Side-chain substitutions in a minibinder against a Lysinibacillus chemotaxis protein

The target was a methyl-accepting chemotaxis protein from Lysinibacillus, or possibly one domain of it.

Target sequence: MVMSLKNYMSRTIENVSNVAIESSDQSNDMAKSISETLQAIQHVAESSVETANIAEKISKQLNKFKL

Starting binder sequence: SRGVLESDLATLKALDVQADVIMDAAKALKADAKALKAAKNGGDAPQDKRIIKTIDNLKDDIRGNKRTIQRLIRKIRLLLS

In silico complex, binder last:
């Protein structure tokens, strides 16, 4: 799960960026709203990956206790 | 050592709270994305469907993270008992 999260996060960021490129026919206000939404998605994604990475580190430490 | 386990427990409890905050942000973001989709082309905007699906996948990942965090908390409590 955690190892696939990093790959998933990279694809997520790429998909978000591609949607921004495809929104060329939108008004300036709508284009701004799309851009802000994509940026916020990126921040949520980065926060989730950081959480998963910290939990994985602790999990590996606990595996050293042979239980 | 017991000190390491107690430190890890405190970290995991903080991560559990942080996961709730991140989930709330994802929910608010989905509401924003839905409003944007409804404003475009009568709601028929394929690129906005991909945004909403991406957010739903992030929510699933956050839930998975919470489940993992809670399992680790229980494991440490057993090790400390």
């Amino acid at each position: 799960m955690v190892m696939s999260l990093k790959n998933y996060m990279s694809r997520t960021i790429e998909n978000v960026s591609n949607v921004a490129i495809e929104s060329s026919d939108q008004s300036n206000d709508m284009a701004k709203s799309i851009s802000e939404t994509l940026q916020a998605i990126q921040h949520v994604a980065e926060s989730s990956v950081e959480t998963a990475n910290i939990a994985e580190k602790i999990s590996k430490q606990l595996n050293k206790f042979k239980l | 050592s017991r000190g390491v386990l107690e430190s890890d427990l405190a970290t995991l409890k903080a991560l559990d709270v942080q996961a709730d905050v991140i989930m709330d942000a994802a929910k608010a973001l989905k509401a924003d994305a839905k409003a944007l989709k409804a404003a475009k082309n009568g709601g028929d905007a394929p690129q906005d469907k991909r945004i909403i699906k991406t957010i739903d996948n992030l929510k699933d990942d956050i839930r998975g993270n919470k489940r993992t965090i809670q399992r680790l908390i229980r494991k440490i409590r057993l090790l400390l008992s």

Every structure and outcome here came from computational prediction, and none was measured in an experiment.

The first step was D8H, in the binder's first helix, where the aspartate rested against target I58. The variant was predicted to bind about as well as the starting sequence, which remained the working design. Histidine kept the I58 contact and added a hydrogen bond to target Q61, but that bond brought no evident benefit.

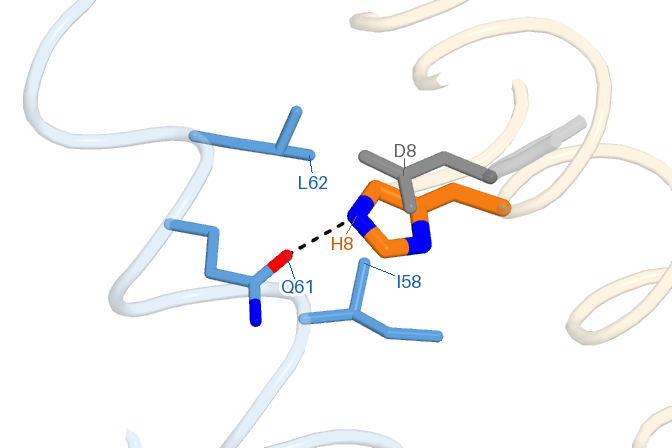
D8H beside target I58, Q61 and L62, with the old side chain in gray, the new one in orange and target residues in blue. Here and below, any dashes link polar atoms that lie close in one sampled model; the text goes by what most predictions agree on, which may be fewer bonds.

D8L replaced the same aspartate, next to target I58, with leucine. In its presence, predicted binding was greatly diminished, and D8 stayed. The variant could not be placed reliably on the target, so its contacts offered no explanation. One possibility is that this position needs a polar group.

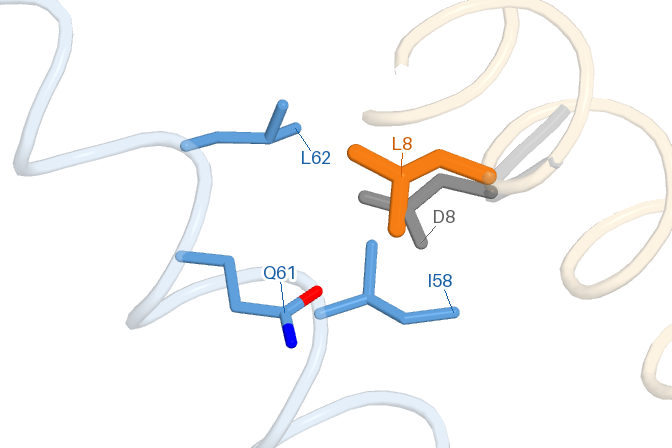
D8L overlaid on the earlier design's pose, with target I58, Q61 and L62.

D48L changed a second-helix aspartate that had no consistent contact with the target. Predicted binding moved upward, and the substitution entered the working design. The leucine settled against target I34, probably giving that hydrophobic side chain the nonpolar cover a short, charged aspartate could not.

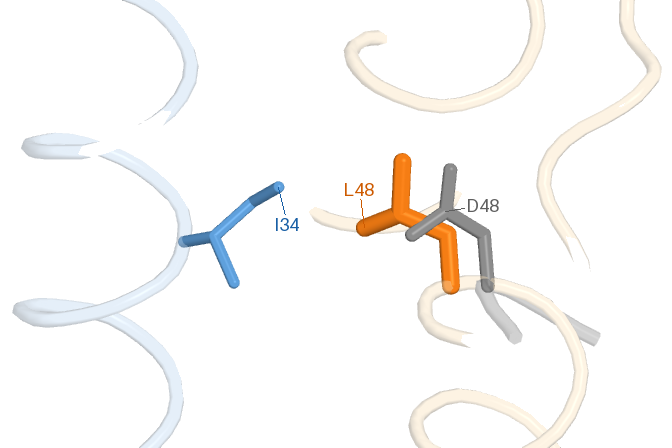
D48L and target I34.

Farther along the second helix, I76M replaced an isoleucine that leaned on target L62. When methionine went in, modelled affinity fell, so I76 was retained. Methionine still reached L62, but neighbouring binder K75 no longer did. New contacts from binder L15 to target A55 and binder D61 to target Y8 did not compensate. The stiffer, branched isoleucine may have held this end of the interface in place better.

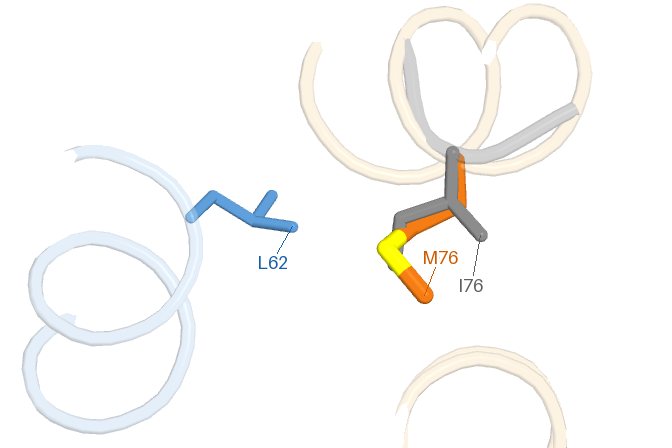
I76M and target L62, with the old binder overlaid on the new pose.

K40A shortened a lysine in the binder's loop that only grazed target M30. With alanine included, the binder was expected to outbind the working design, and the substitution was carried forward. Alanine made equally little contact with M30, so the contacts did not explain the gain. Removing a flexible, positively charged side chain may have been what helped.

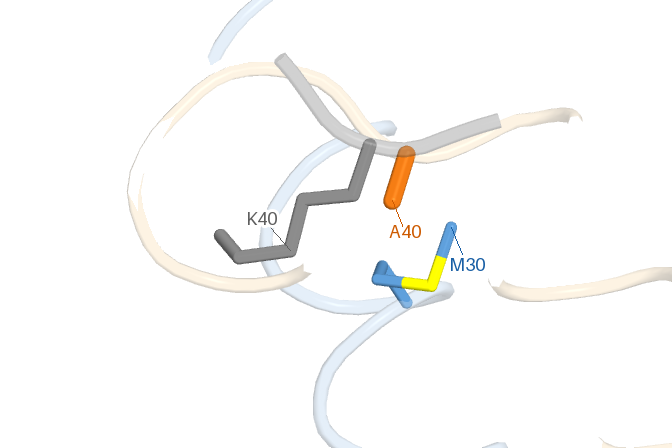
K40A and target M30.

I62L altered a second-helix isoleucine that lay just within reach of target V44 and S48. The prediction was a regression from the working design, and I62 stayed. Leucine actually sat more firmly against S48. Its different branching may have fitted poorly beside that small polar residue, despite the closer contact.

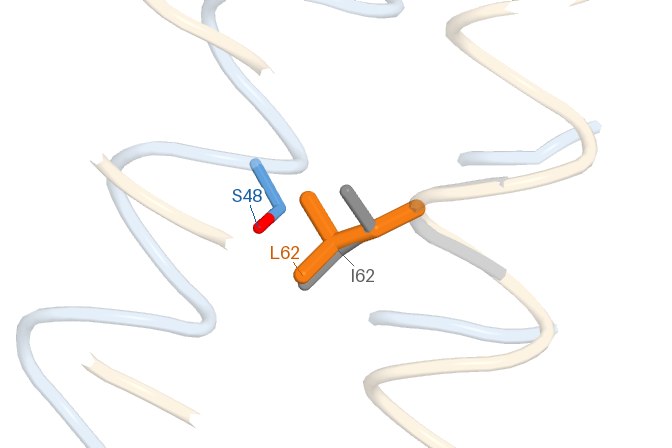
I62L and target S48, with the old binder overlaid on the new pose.

D8Y put an aromatic ring in place of the aspartate beside target I58. With tyrosine present, modelled binding appeared unaffected, and the working design kept D8. The ring spread across target I58, Q61 and L62 to no advantage. Since this large residue with a polar hydroxyl was tolerated, size alone seemed unlikely to explain the leucine result.

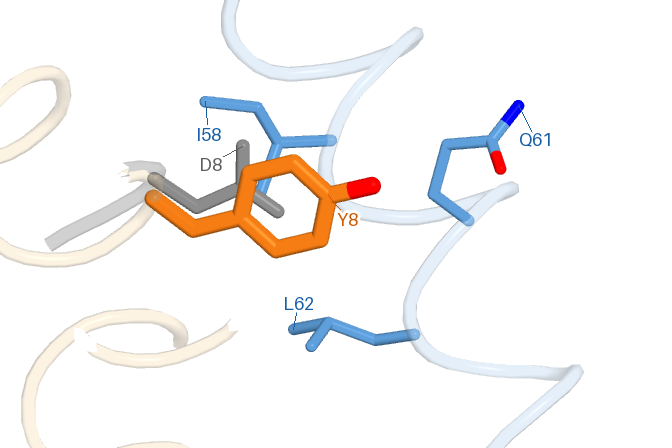
D8Y with target I58, Q61 and L62.

N65Y replaced a second-helix asparagine that hydrogen-bonded to both the side chain and backbone of target S48 and touched target A52. The direction of predicted binding was downward, so N65 remained. Tyrosine touched target L5, M9, S48 and T51 and still hydrogen-bonded to S48, but lost the backbone bond and the A52 contact. Elsewhere, binder Q18 gained a hydrogen bond to target T51, while binder L72 lost touch with target A55. The compact amide, able to both donate and accept hydrogen bonds, probably suited this spot better than a bulky ring.

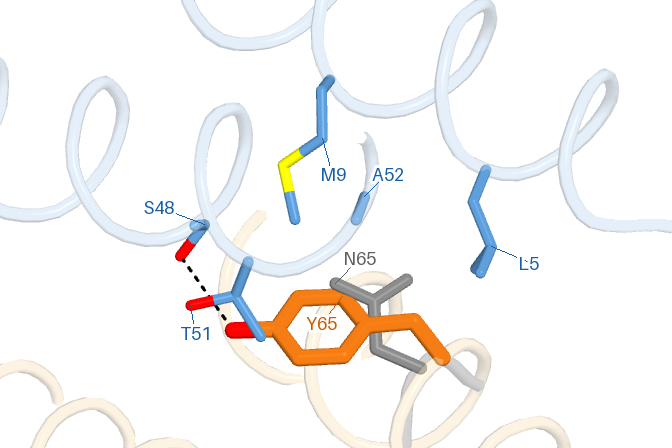
N65Y with target L5, M9, S48, T51 and A52, the old binder overlaid on the new pose.

In the first helix, I22E replaced an isoleucine lying against target S47 and S48. When glutamate went in, computed affinity rose, and it joined L48 and A40 in the working design. It kept both serine contacts and formed hydrogen bonds to target S47, T51 and the backbone of S48. Binder Q18 also gained a hydrogen bond to target S47, and binder N65 came to rest on target T51. This hydroxyl-rich patch likely preferred a partner that could satisfy its polar groups, which an isoleucine side chain could only cover.

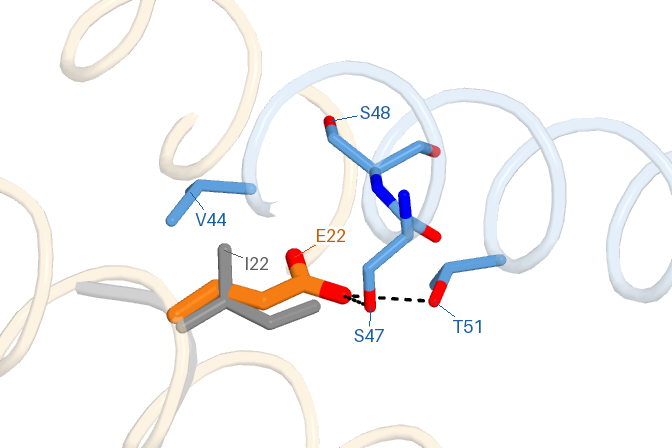
I22E with target V44, S47, S48 and T51.

D44E lengthened an acidic residue, early in the second helix, that touched target M30 and I34. With it included, the binder was predicted to track the working design closely, and D44 stayed. Glutamate kept both contacts and reached target Q26, while binder L36 picked up target I34. The same charge on a longer arm apparently did much the same job.

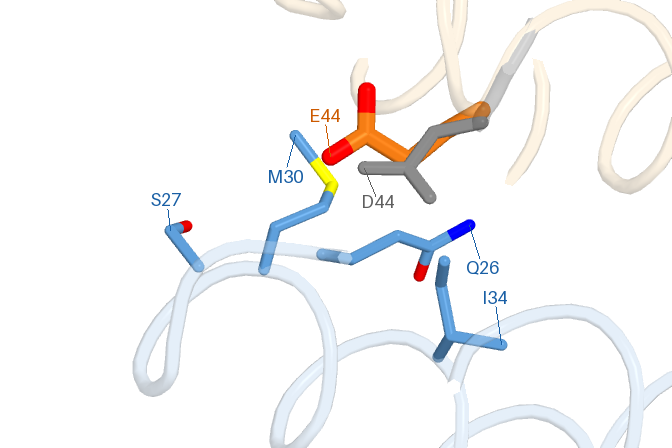
D44E with target Q26, S27, M30 and I34, the old binder overlaid on the new pose.

L12I exchanged a first-helix leucine resting on target I58 for its isomer. The prediction showed no real change from the working design, which kept L12. Isoleucine held on to I58, and both it and binder L15 now touched target A55. Either hydrophobic shape seemed adequate here.

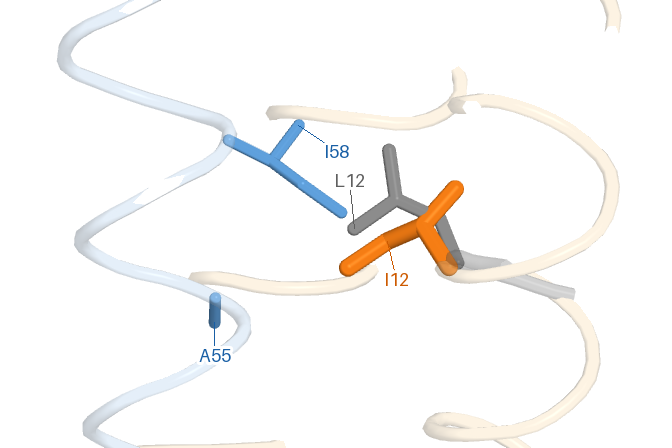
L12I with target A55 and I58.

I55W enlarged a second-helix isoleucine that sat against target I41. In the presence of tryptophan, modelled binding appeared diminished, and the substitution was dropped. The ring contacted target A40, I41 and V44 and hydrogen-bonded to target T37. However, binder E22 lost its packing against target S48 and its hydrogen bond to target T51. Making room for the ring may have disturbed the fit farther along the helices.

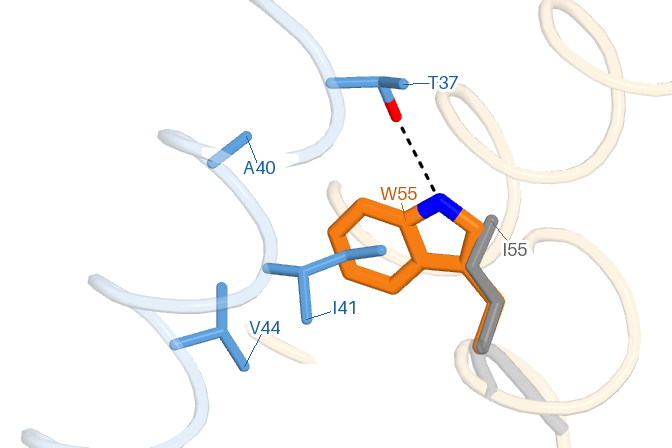
I55W with target T37, A40, I41 and V44, the old binder overlaid on the new pose.

The next step, I69F, replaced a second-helix isoleucine that only brushed target T51 and A55. Predicted binding moved in neither direction, so I69 stayed. Phenylalanine made fuller contact with both, but binder E22 lost its hydrogen bond to T51, and binder N65 lost its packing against target T51 and A52. The gains and losses plausibly cancelled.

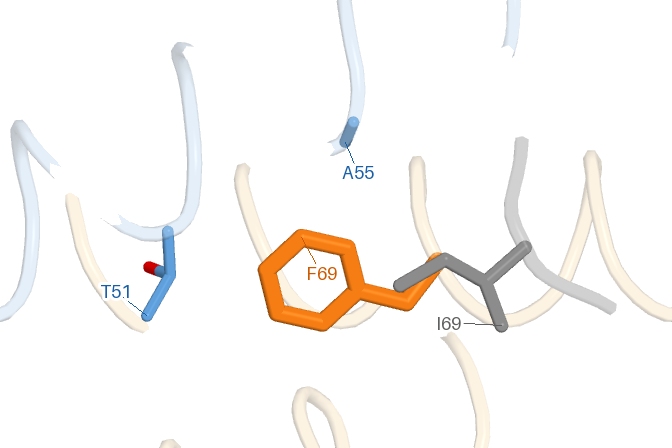
I69F with target T51 and A55.

E22H replaced the binder glutamate that hydrogen-bonded to target S47, T51 and the S48 backbone. When histidine went in, predicted affinity held, and the working design kept E22. Histidine lay against target V44, S47 and S48 and hydrogen-bonded only to S47. This suggested that neither the negative charge nor the whole set of glutamate's bonds was essential.

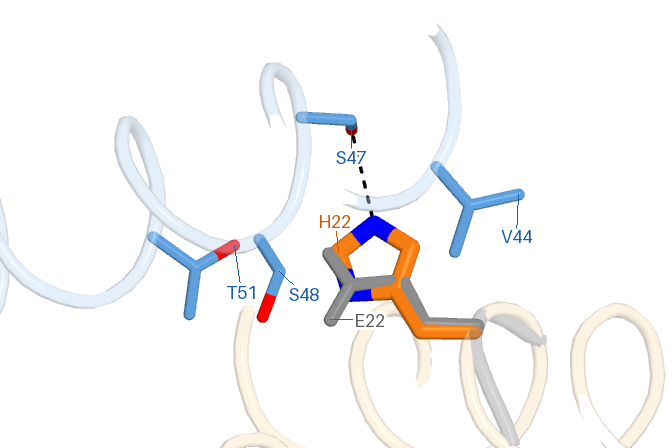
E22H with target V44, S47, S48 and T51, the old binder overlaid on the new pose.

Back in the loop, A40W replaced the alanine that skimmed target M30. With tryptophan included, the binder was expected to perform much like the working design, and A40 stayed. The ring lay across target S23, Q26 and M30. Binder L36 gained contact with target I34, while binder D44 lost target M30 and binder Q47 lost I34. Since such different sizes fared alike, the earlier gain here probably owed more to removing lysine than to making room.

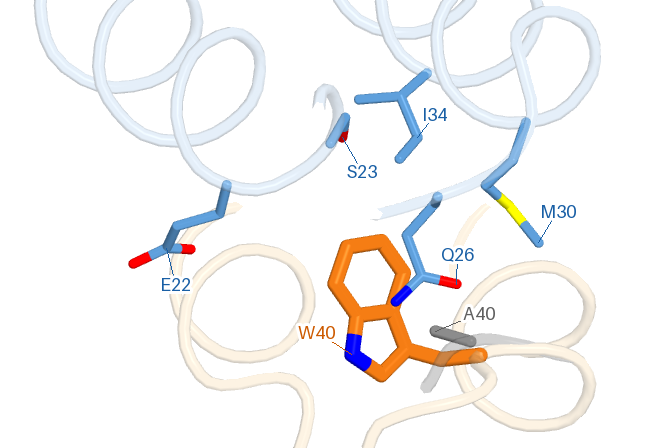
A40W with target E22, S23, Q26, M30 and I34, the old binder overlaid on the new pose.

Near the end of the second helix, L79I changed a leucine that touched target F65. Computed binding showed essentially no change from the working design, so L79 remained. Isoleucine reached both F65 and L67 in the target's terminal loop, which seemed to accept either aliphatic side chain.

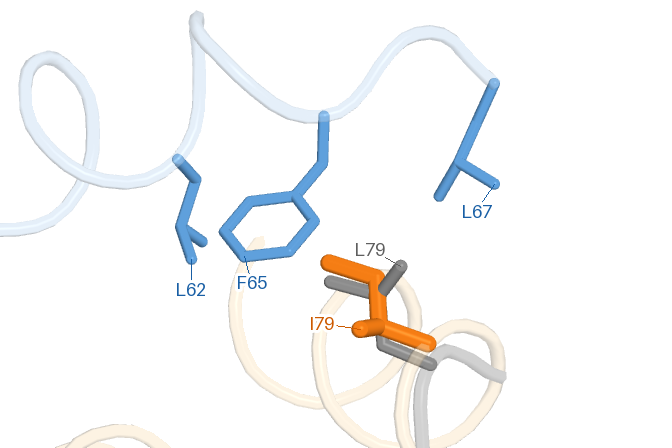
L79I with target L62, F65 and L67, the old binder overlaid on the new pose.

T11V swapped a hydroxyl for a methyl group on a first-helix residue lying against target I58. With valine present, predicted binding appeared unaffected, and T11 was kept. Valine made the same contact, suggesting that their shared branched shape mattered more than the hydroxyl.

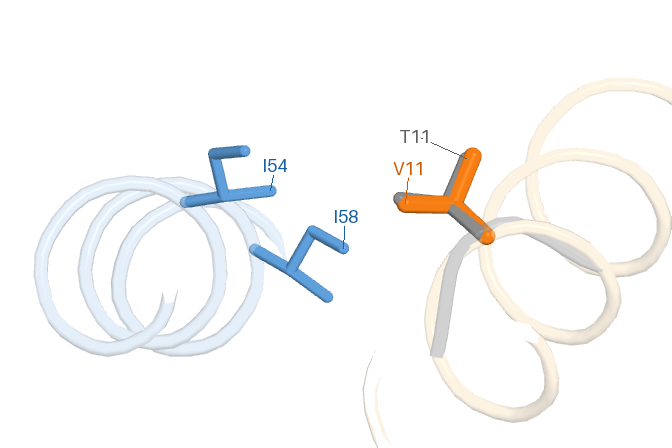
T11V with target I54 and I58.

D8N turned the aspartate beside target I58 into its neutral amide. Predicted binding stayed level, and the substitution was not taken up. Like histidine, asparagine kept the I58 contact and added a hydrogen bond to target Q61. The charge therefore seemed dispensable, although every tolerated residue here carried a polar group.

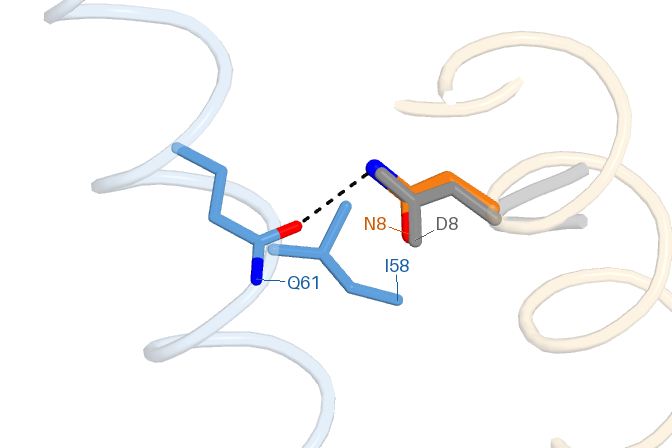
D8N with target I58 and Q61.

E22K reversed the charge of the binder glutamate bonded to target S47, S48 and T51. When lysine went in, modelled affinity held, and E22 stayed. Lysine rested on target V44 and S47 and hydrogen-bonded to T51 and to both the side chain and backbone of S47. Binder Q18 lost its bond to target S47, and binder N65 its bond to the target S48 side chain. Glutamate, histidine and lysine all bonded to S47 and fared alike, pointing to hydrogen bonding rather than charge as the useful feature.

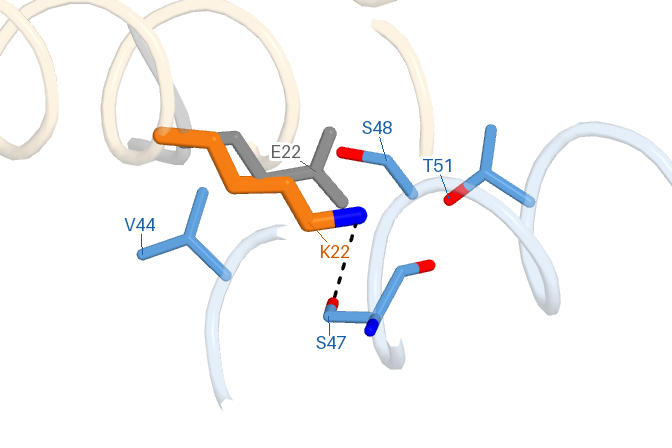
E22K with target V44, S47, S48 and T51.

The best design in the series carried I22E+K40A+D48L. It was predicted to bind far better than the starting sequence, and its interface was modelled with confidence.

Final binder sequence: SRGVLESDLATLKALDVQADVEMDAAKALKADAKALKAAANGGDAPQLKRIIKTIDNLKDDIRGNKRTIQRLIRKIRLLLS

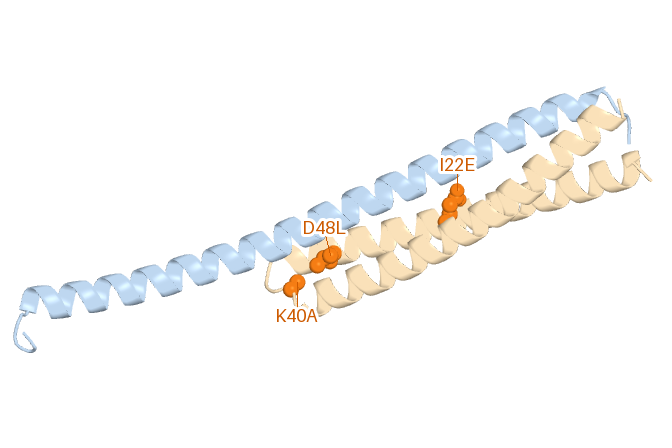
The whole final complex, with the target in pale blue, the binder in pale orange and the side chains that differ from the start as orange spheres.

Taken together, the predictions favored a binder whose two helices matched the alternating hydrophobic and polar stretches of the target. The hydrophobic stretches were met by medium-sized aliphatic side chains, with binder L48 on target I34, binder I55 on target I41 and binder I76 on target L62. Leucine or isoleucine served equally at binder positions 12 and 79, facing target I58 and F65. Binder L15, L29, L36, I51, L58 and L72 also lined the interface, though they were never varied.

At the polar patch of target S47, S48 and T51, the predictions favored hydrogen-bonding partners: glutamate, histidine or lysine at binder position 22, and asparagine over tyrosine at 65. They also favored alanine or tryptophan over lysine at binder position 40, and a side chain with some polar character at 8.

The binder substitutions they disfavored were D8L above all, the bulky aromatics of I55W and N65Y, and the seemingly conservative I62L and I76M. Extra contacts alone often left predicted binding unchanged. What the predictions rewarded was a side chain whose chemistry suited the patch it faced and whose shape left its neighbours' contacts intact.